The target is large ribosomal subunit protein uL18, or the part of it given here: MKYTRKDSIIKRHRRVRKKVFGTSERPRLSVFRSNMHIYAQVIDDTKQHTLVAASTLEAEVKSTIKSGANCDASIQIGKLIAQRSLEKGIEKVVFDRGGNLYHGRVKALAEAAREAGLDF

The starting binder is an antibody Fv: VH: QVQLVESGPALVKPTQTLTLTCSFSGFSLSLKALIFSWIRQPPGKALEWLALIRGSDRKFYSSSLKTRLTISKDTSKSQVVLTMTNMDPVDTATYYCARVKYYYLDGGFYSDLWGRGTLVTVSS VL: QPVLTQPPSASGTPGQRVTISCSGSSSNIGSYGASWYQQVPGTAPKLLIYGNNKRPSGVPDRFSGSKSATSASLAISGLQSEDEADYYCAASDSSNRWASVFGGGTKLTVL

Structure prediction before any mutation:
Amino acid sequence: MKYTRKDSIIKRHRRVRKKVFGTSERPRLSVFRSNMHIYAQVIDDTKQHTLVAASTLEAEVKSTIKSGANCDASIQIGKLIAQRSLEKGIEKVVFDRGGNLYHGRVKALAEAAREAGLDF
Amino acid sequence: QVQLVESGPALVKPTQTLTLTCSFSGFSLSLKALIFSWIRQPPGKALEWLALIRGSDRKFYSSSLKTRLTISKDTSKSQVVLTMTNMDPVDTATYYCARVKYYYLDGGFYSDLWGRGTLVTVSS
Amino acid sequence: QPVLTQPPSASGTPGQRVTISCSGSSSNIGSYGASWYQQVPGTAPKLLIYGNNKRPSGVPDRFSGSKSATSASLAISGLQSEDEADYYCAASDSSNRWASVFGGGTKLTVL
Repeated sequence: MKYTRKDSIIKRHRRVRKKVFGTSERPRLSVFRSNMHIYAQVIDDTKQHTLVAASTLEAEVKSTIKSGANCDASIQIGKLIAQRSLEKGIEKVVFDRGGNLYHGRVKALAEAAREAGLDF
Repeated sequence: QVQLVESGPALVKPTQTLTLTCSFSGFSLSLKALIFSWIRQPPGKALEWLALIRGSDRKFYSSSLKTRLTISKDTSKSQVVLTMTNMDPVDTATYYCARVKYYYLDGGFYSDLWGRGTLVTVSS
Repeated sequence: QPVLTQPPSASGTPGQRVTISCSGSSSNIGSYGASWYQQVPGTAPKLLIYGNNKRPSGVPDRFSGSKSATSASLAISGLQSEDEADYYCAASDSSNRWASVFGGGTKLTVL
């Protein structure tokens, strides 16, 4: 039986997907960072639906930070995503570091969310 | 609108176990979304935090009282329950339940809605 | 002893501005900010201020709060007779962040 390169890529993507999959009971806390901003989402992968989101692009957040690209902003987004999650009854999540190392801004966001009460 | 009502008032004897319920109504969110705490106030004295239960059923207790306290939810009855064992006359107080909220900018928790309170008297 | 320190009493005349102090530490107010509760005798506490200076809906804007380092302050401007009550500050605490620590309360008398 012969595997193609395409089959290998598909199998790898399925494994990555399976590793970090959010359900209705434990949705996925996904972090995306750009050079200038940080974004967090809580996603129910069974419905492909974002339940809550927070980012440094929001006017409310912009008024309280100097830069969207540092650990202080990441801490604030971690706390904000946790607040919005708690308000919707979401406490248990699975963390998706999105291929990023658990370090710097990603770590700051995750630890702030955990300190605010998200369980992961 | 959400209302919180504690059971009682109650008269208990020393060493007995106190069980209080906090009934809530008028809410649009499931019990899973809500965070509750119990606080007591002895007559003429300050407020004292006792326990907190989260939407996930995680539970937290006053360090000095934790061996005597149990907090739980009964979702079928829209109730939060506090049990306190080995009651003593010094435990005579008004007991309050409260809804708790988180504020992200300071990272703290606060009680935005309080029940009317219930007097618990422990006889001597 | 309460973890947060408040003066046991305060007073003012109608129309005056009164401040009530709340002294904490780096483990509570310094890390988590402060909230304030009004308790009219014989009634349950009512939230006045959260997040150091935020008023929930329905609280008059003559109530304001502030924080400096590890201390918090409640200010009541345009003092009215119905403001006569006990006032409690509170904060989360780093040793048990789910717990609330309270001040001893300040009895405000309107003269």

Numbering runs sequentially along each chain, without an antibody scheme. Every statement about binding comes from a prediction, and the structures too are computed rather than measured.

The site has a helical face, including target Glu60, Thr64, Gln76, Lys79, Leu80, Gln83 and Ala116, which meets heavy-chain Tyr102, Tyr104 and Leu105 of CDR-H3. Nearby, a target loop presents Gly89 to CDR-H1 and Glu91 to CDR-H2, while CDR-L3 reaches target Glu115 and Gly117. Each mutant is compared with its parent, the best design so far.

When alanine is introduced in place of heavy-chain Lys32, predicted binding is essentially unchanged. Neither side chain makes a steady target contact from this CDR-H1 position, so there is apparently little to lose. The starting design remains the parent.

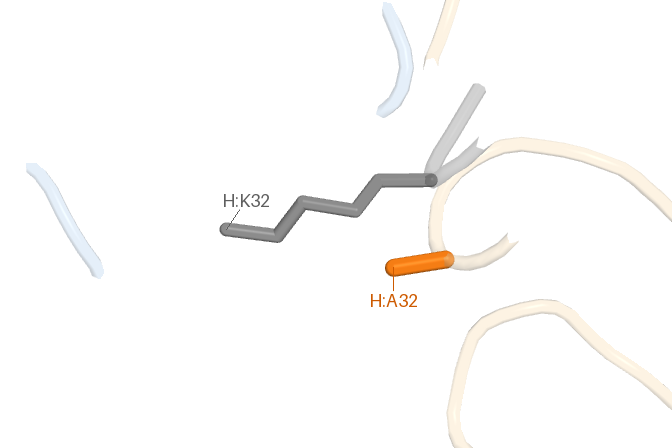
Alanine (orange) in place of heavy-chain Lys32 (gray), with no target residue (blue in other close-ups) near enough to draw. Here and below, any dashes link polar atoms that lie close in one sampled model; the text goes by what most predictions agree on, which may be fewer bonds.

Asparagine in place of heavy-chain Leu105 weakens predicted binding. The leucine rests against target Thr64 and Gln76, whereas asparagine only grazes them. The two are similar in size, so the loss probably reflects trading a nonpolar packing surface for an amide.

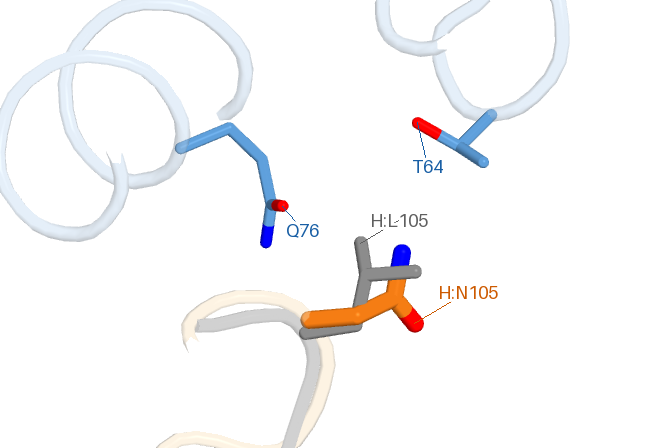
Asparagine in place of heavy-chain Leu105, beside target Thr64 and Gln76.

Here is what glutamine in place of heavy-chain Tyr102 does: it sharply lowers predicted affinity. The ring lies against target Lys79, Gln83 and Ala116, and without it the antibody cannot be placed with confidence. A flexible amide seems a poor substitute for that broad, flat surface.

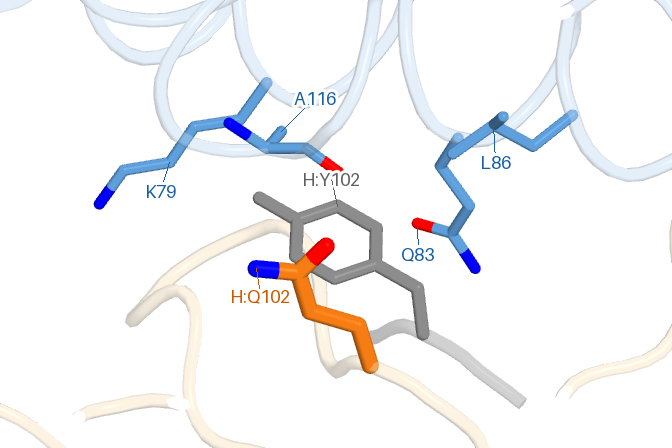
Glutamine in place of heavy-chain Tyr102, with target Lys79, Gln83, Leu86 and Ala116.

When asparagine goes in place of heavy-chain Tyr104, modelled binding is greatly weakened. The tyrosine fits among target Glu60, Gln76, Lys79, Leu80 and Gln83, hydrogen-bonding to Glu60 through its hydroxyl and to Gln83 through its backbone. The mutant has no reliable pose, and asparagine is presumably too short to span this patch.

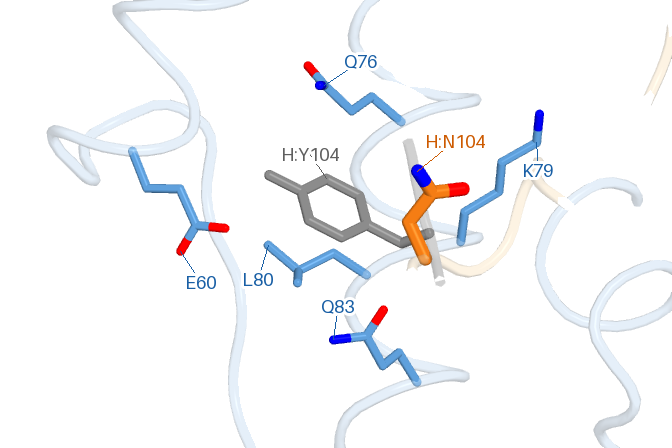
Asparagine in place of heavy-chain Tyr104, overlaid on the parent's pose with target Glu60, Gln76, Lys79, Leu80 and Gln83.

Leucine in place of heavy-chain Tyr102, with asparagine in place of light-chain Tyr32, severely weakens predicted binding. The complex becomes uncertain. The light-chain tyrosine, in CDR-L1, has no steady target contact, so I suspect the lost ring against target Lys79, Gln83 and Ala116, although the two effects cannot be separated.

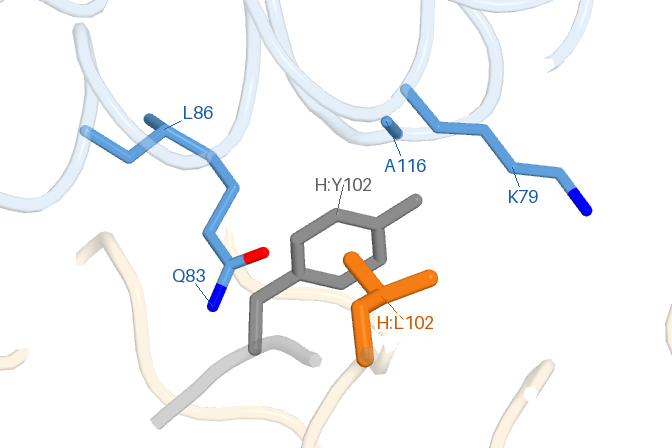
Leucine in place of heavy-chain Tyr102, with target Lys79, Gln83, Leu86 and Ala116.

The effect of arginine in place of heavy-chain Tyr104 is a large drop in computed affinity. One might imagine a salt bridge replacing the hydrogen bond to target Glu60, but no convincing arrangement emerges. Length alone appears insufficient, and a positive charge may sit badly beside target Lys79 and Leu80.

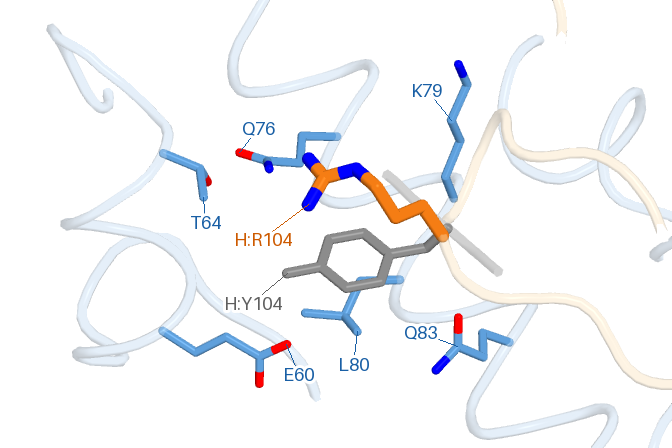
Arginine in place of heavy-chain Tyr104, overlaid on the parent's pose near target Glu60, Lys79, Leu80 and Gln83.

With phenylalanine in place of heavy-chain Tyr102 and tryptophan in place of heavy-chain Tyr104, predicted binding stays about the same. Phenylalanine keeps the contacts with target Lys79, Gln83 and Ala116. Tryptophan loses the hydrogen bond to target Glu60, but retains the packing and backbone bond and also reaches target Val61. This aromatic pair is tolerated, though not carried forward.

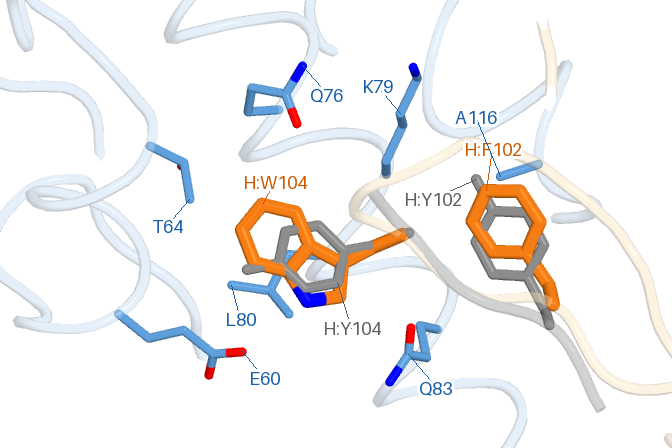
Phenylalanine and tryptophan in place of heavy-chain Tyr102 and Tyr104, near target Glu60, Lys79, Gln83 and Ala116.

Tyrosine in place of heavy-chain Ser56 weakens modelled binding. This CDR-H2 serine hydrogen-bonds to target Glu91 through both backbone and side chain. Tyrosine gives up those bonds, leaning instead on target Glu91 and Lys92 and bonding to the backbone of target Glu25. The new contacts apparently do not repay the lost grip on the carboxylate.

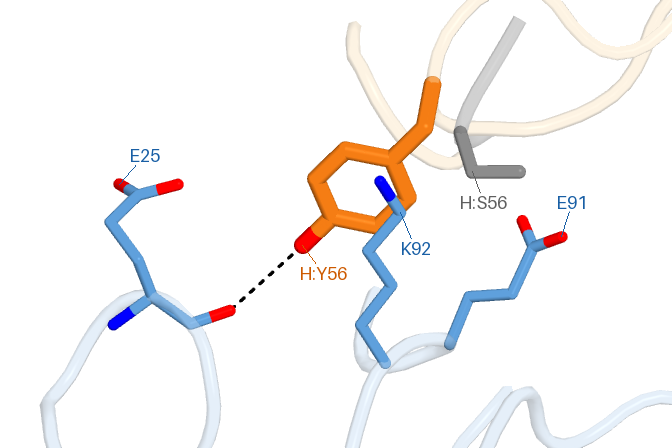
Tyrosine in place of heavy-chain Ser56, with target Glu25, Glu91 and Lys92.

As for aspartate in place of heavy-chain Tyr102, it lowers predicted affinity steeply. No dependable pose remains. Aspartate probably cannot cover target Lys79, Gln83 and Ala116 as the ring does, and its charge would be costly to bury, even with a lysine nearby.

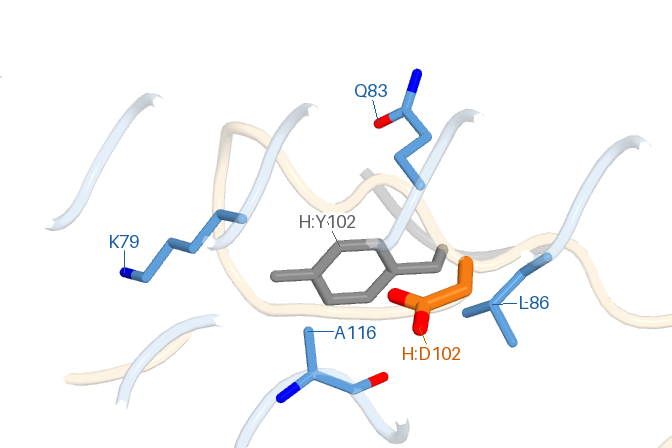
Aspartate in place of heavy-chain Tyr102, overlaid on the parent's pose with target Lys79, Gln83, Leu86 and Ala116.

When tyrosine is put in place of heavy-chain Phe109, computed binding is essentially unchanged. The CDR-H3 phenylalanine only brushes target Ala116, and the added hydroxyl bonds to that residue's backbone. The bond may merely replace one to water, and the parent keeps phenylalanine.

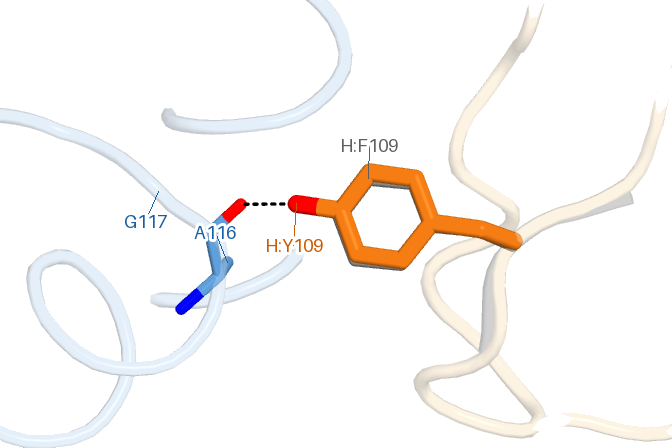
Tyrosine in place of heavy-chain Phe109, beside target Ala116 and Gly117.

Lysine in place of heavy-chain Gly55, together with threonine in place of heavy-chain Tyr103, greatly weakens predicted binding. In the parent, the glycine backbone bonds to target Glu91, while the tyrosine hardly reaches target Gln83. The mutant's placement is unresolved. Lysine could distort CDR-H2, threonine could unsettle CDR-H3, or both could contribute.

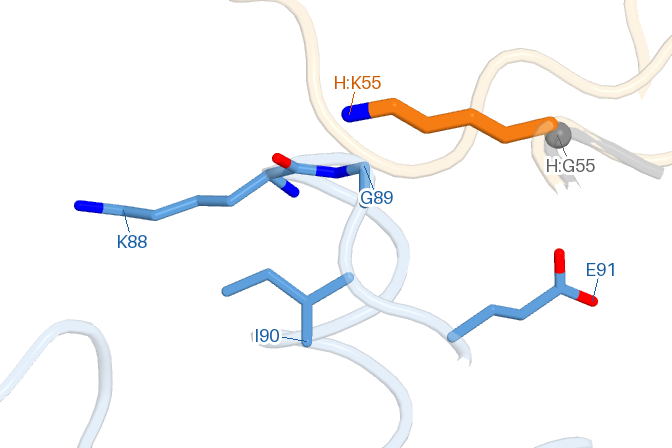
Lysine in place of heavy-chain Gly55, overlaid on the parent's pose with target Lys88, Gly89, Ile90 and Glu91.

Here is what proline in place of heavy-chain Tyr104 and threonine in place of light-chain Tyr32 do together: they cut expected affinity drastically. There is no trustworthy model of this complex. Proline removes the ring lying between target Glu60 and Gln83 and constrains a backbone that bonds to the latter. That is the likelier cause, since the light-chain tyrosine lacks a steady contact, but neither mutation is isolated.

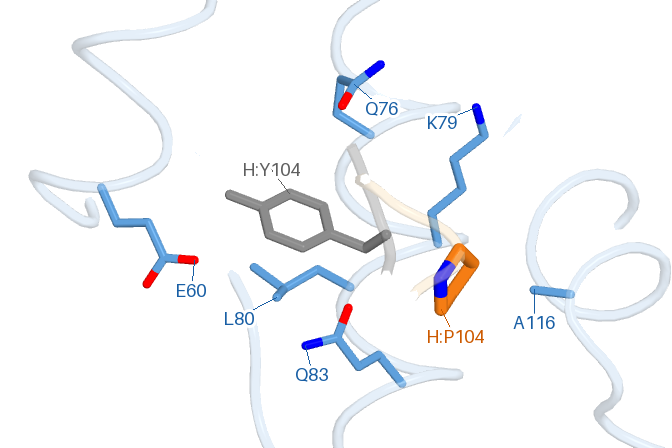
Proline in place of heavy-chain Tyr104, near target Glu60, Gln76, Lys79, Leu80 and Gln83.

When threonine goes in place of heavy-chain Ser56 and valine in place of heavy-chain Tyr102, predicted binding is far weaker. The pose is again uncertain. Threonine retains a hydroxyl but could crowd target Glu91, while valine offers little surface to target Lys79, Gln83 and Ala116. Earlier mutants point toward the missing ring without clearing the threonine.

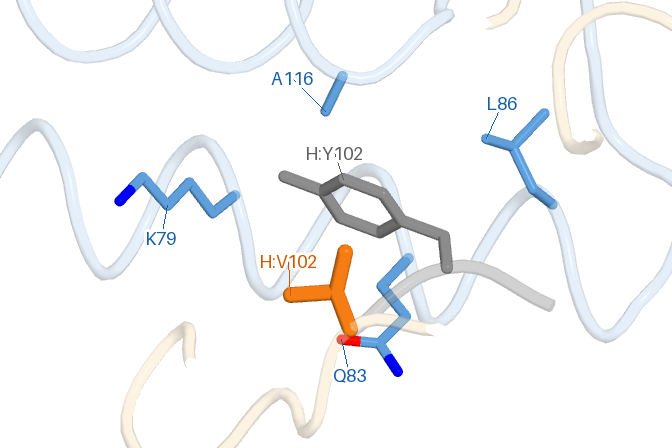
Valine in place of heavy-chain Tyr102, with target Lys79, Gln83, Leu86 and Ala116.

Isoleucine in place of heavy-chain Leu105 leaves modelled binding about as it is, and is not kept. It holds the contact with target Thr64 but loses target Gln76. Set beside the asparagine mutant, this suggests that nonpolar packing against the threonine is what matters here.

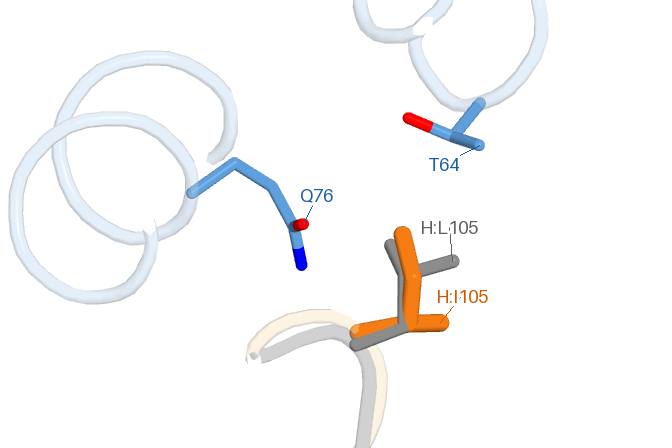
Isoleucine in place of heavy-chain Leu105, beside target Thr64 and Gln76.

The effect of tryptophan in place of heavy-chain Tyr104, on its own, is to raise predicted affinity, and this mutant becomes the parent. The indole covers target Glu60, Gln76, Lys79, Leu80 and Gln83, preserves the backbone bond to Gln83, and extends to target Val61. Broader packing seems to outweigh the lost hydrogen bond to target Glu60. The earlier aromatic pair showed no gain, which hints that phenylalanine at heavy-chain 102 carries a cost its contacts do not reveal.

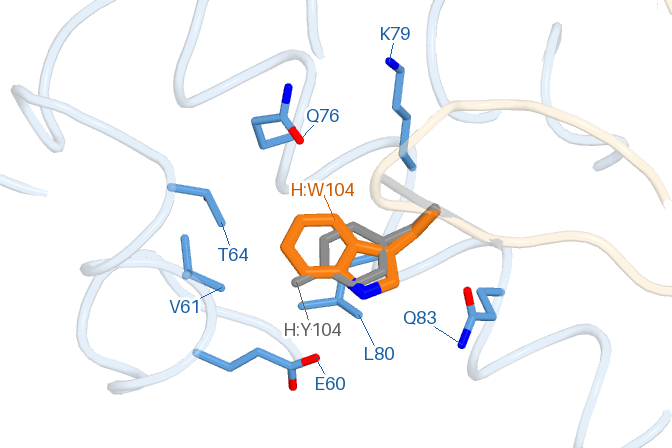
Tryptophan in place of heavy-chain Tyr104, near target Glu60, Val61, Gln76, Lys79, Leu80 and Gln83.

When prolines are introduced in place of heavy-chain Ser30 and Ser111, predicted binding improves, and both join the tryptophan in the parent. Neither position, in CDR-H1 and CDR-H3 respectively, steadily contacts the target before or after, and light-chain Arg97 actually loses a salt bridge to target Glu115. The contacts therefore do not explain the gain. Either proline, or both, might stiffen a loop in a useful shape.

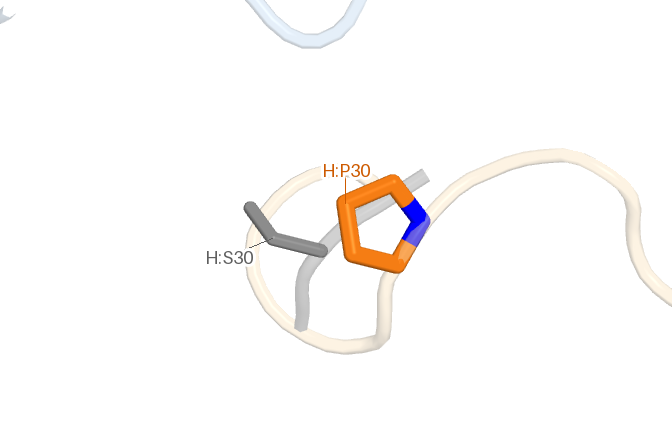
Proline in place of heavy-chain Ser30, with no target residue near enough to draw.

Glutamate in place of heavy-chain Tyr103 weakens predicted binding, so the tyrosine stays. Both side chains only skim target Gln83, leaving the cause unclear. The ring may support CDR-H3, or the negative charge may be unwelcome near the site's glutamates.

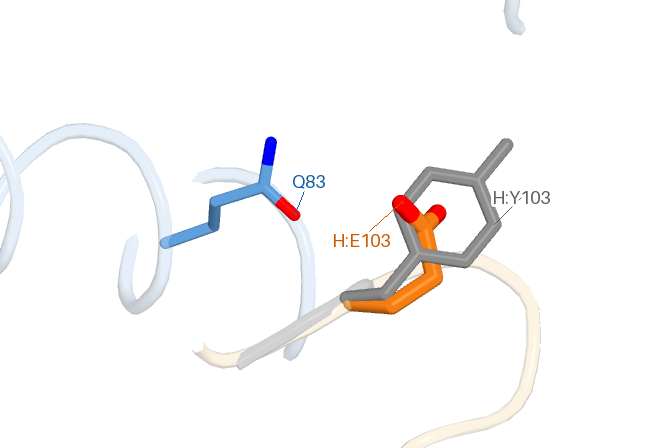
Glutamate in place of heavy-chain Tyr103, beside target Gln83.

The best design overall carries heavy-chain Pro30, Trp104 and Pro111: VH: QVQLVESGPALVKPTQTLTLTCSFSGFSLPLKALIFSWIRQPPGKALEWLALIRGSDRKFYSSSLKTRLTISKDTSKSQVVLTMTNMDPVDTATYYCARVKYYWLDGGFYPDLWGRGTLVTVSS VL: QPVLTQPPSASGTPGQRVTISCSGSSSNIGSYGASWYQQVPGTAPKLLIYGNNKRPSGVPDRFSGSKSATSASLAISGLQSEDEADYYCAASDSSNRWASVFGGGTKLTVL

It is predicted to bind far better than the starting antibody, with a confidently modelled interface.

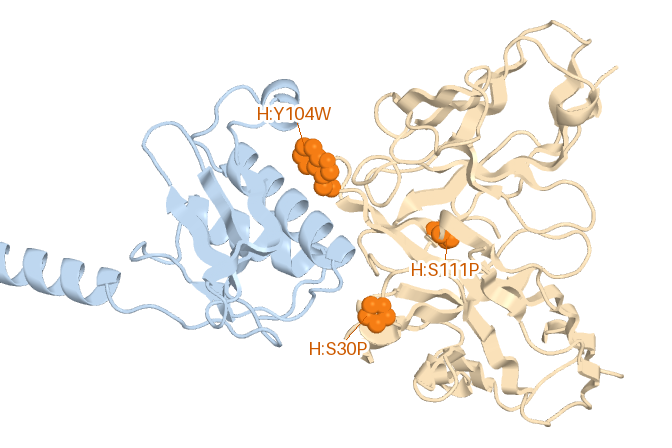
The final complex, with the target pale blue, the binder pale orange, and heavy-chain Pro30, Trp104 and Pro111 as orange spheres.

Against the helical face, the predictions favor two aromatic side chains in CDR-H3. Heavy-chain 104 does best with tryptophan, reaching from target Glu60 and Val61 across to Gln83. Heavy-chain 102 seems best as tyrosine, over target Lys79, Gln83 and Ala116. Beside them, heavy-chain 105 suits leucine or isoleucine against target Thr64.

At target Glu91, the favored design keeps small hydrogen-bonding residues, heavy-chain Gly55 and Ser56, flanked by salt bridges from heavy-chain Arg54 and Arg58. Those arginines are untested by mutation, as is light-chain Arg97 against target Glu115. Heavy-chain Lys32 pairs with target Glu25 in the final model, though it appears dispensable in the starting design. The prolines at heavy-chain 30 and 111 are supported only as a pair.

On the heavy chain, the predictions argue against asparagine at 105, a bulky ring at 56, glutamate at 103 and, above all, a nonaromatic residue at 102 or 104, even one whose charge looks complementary to the target.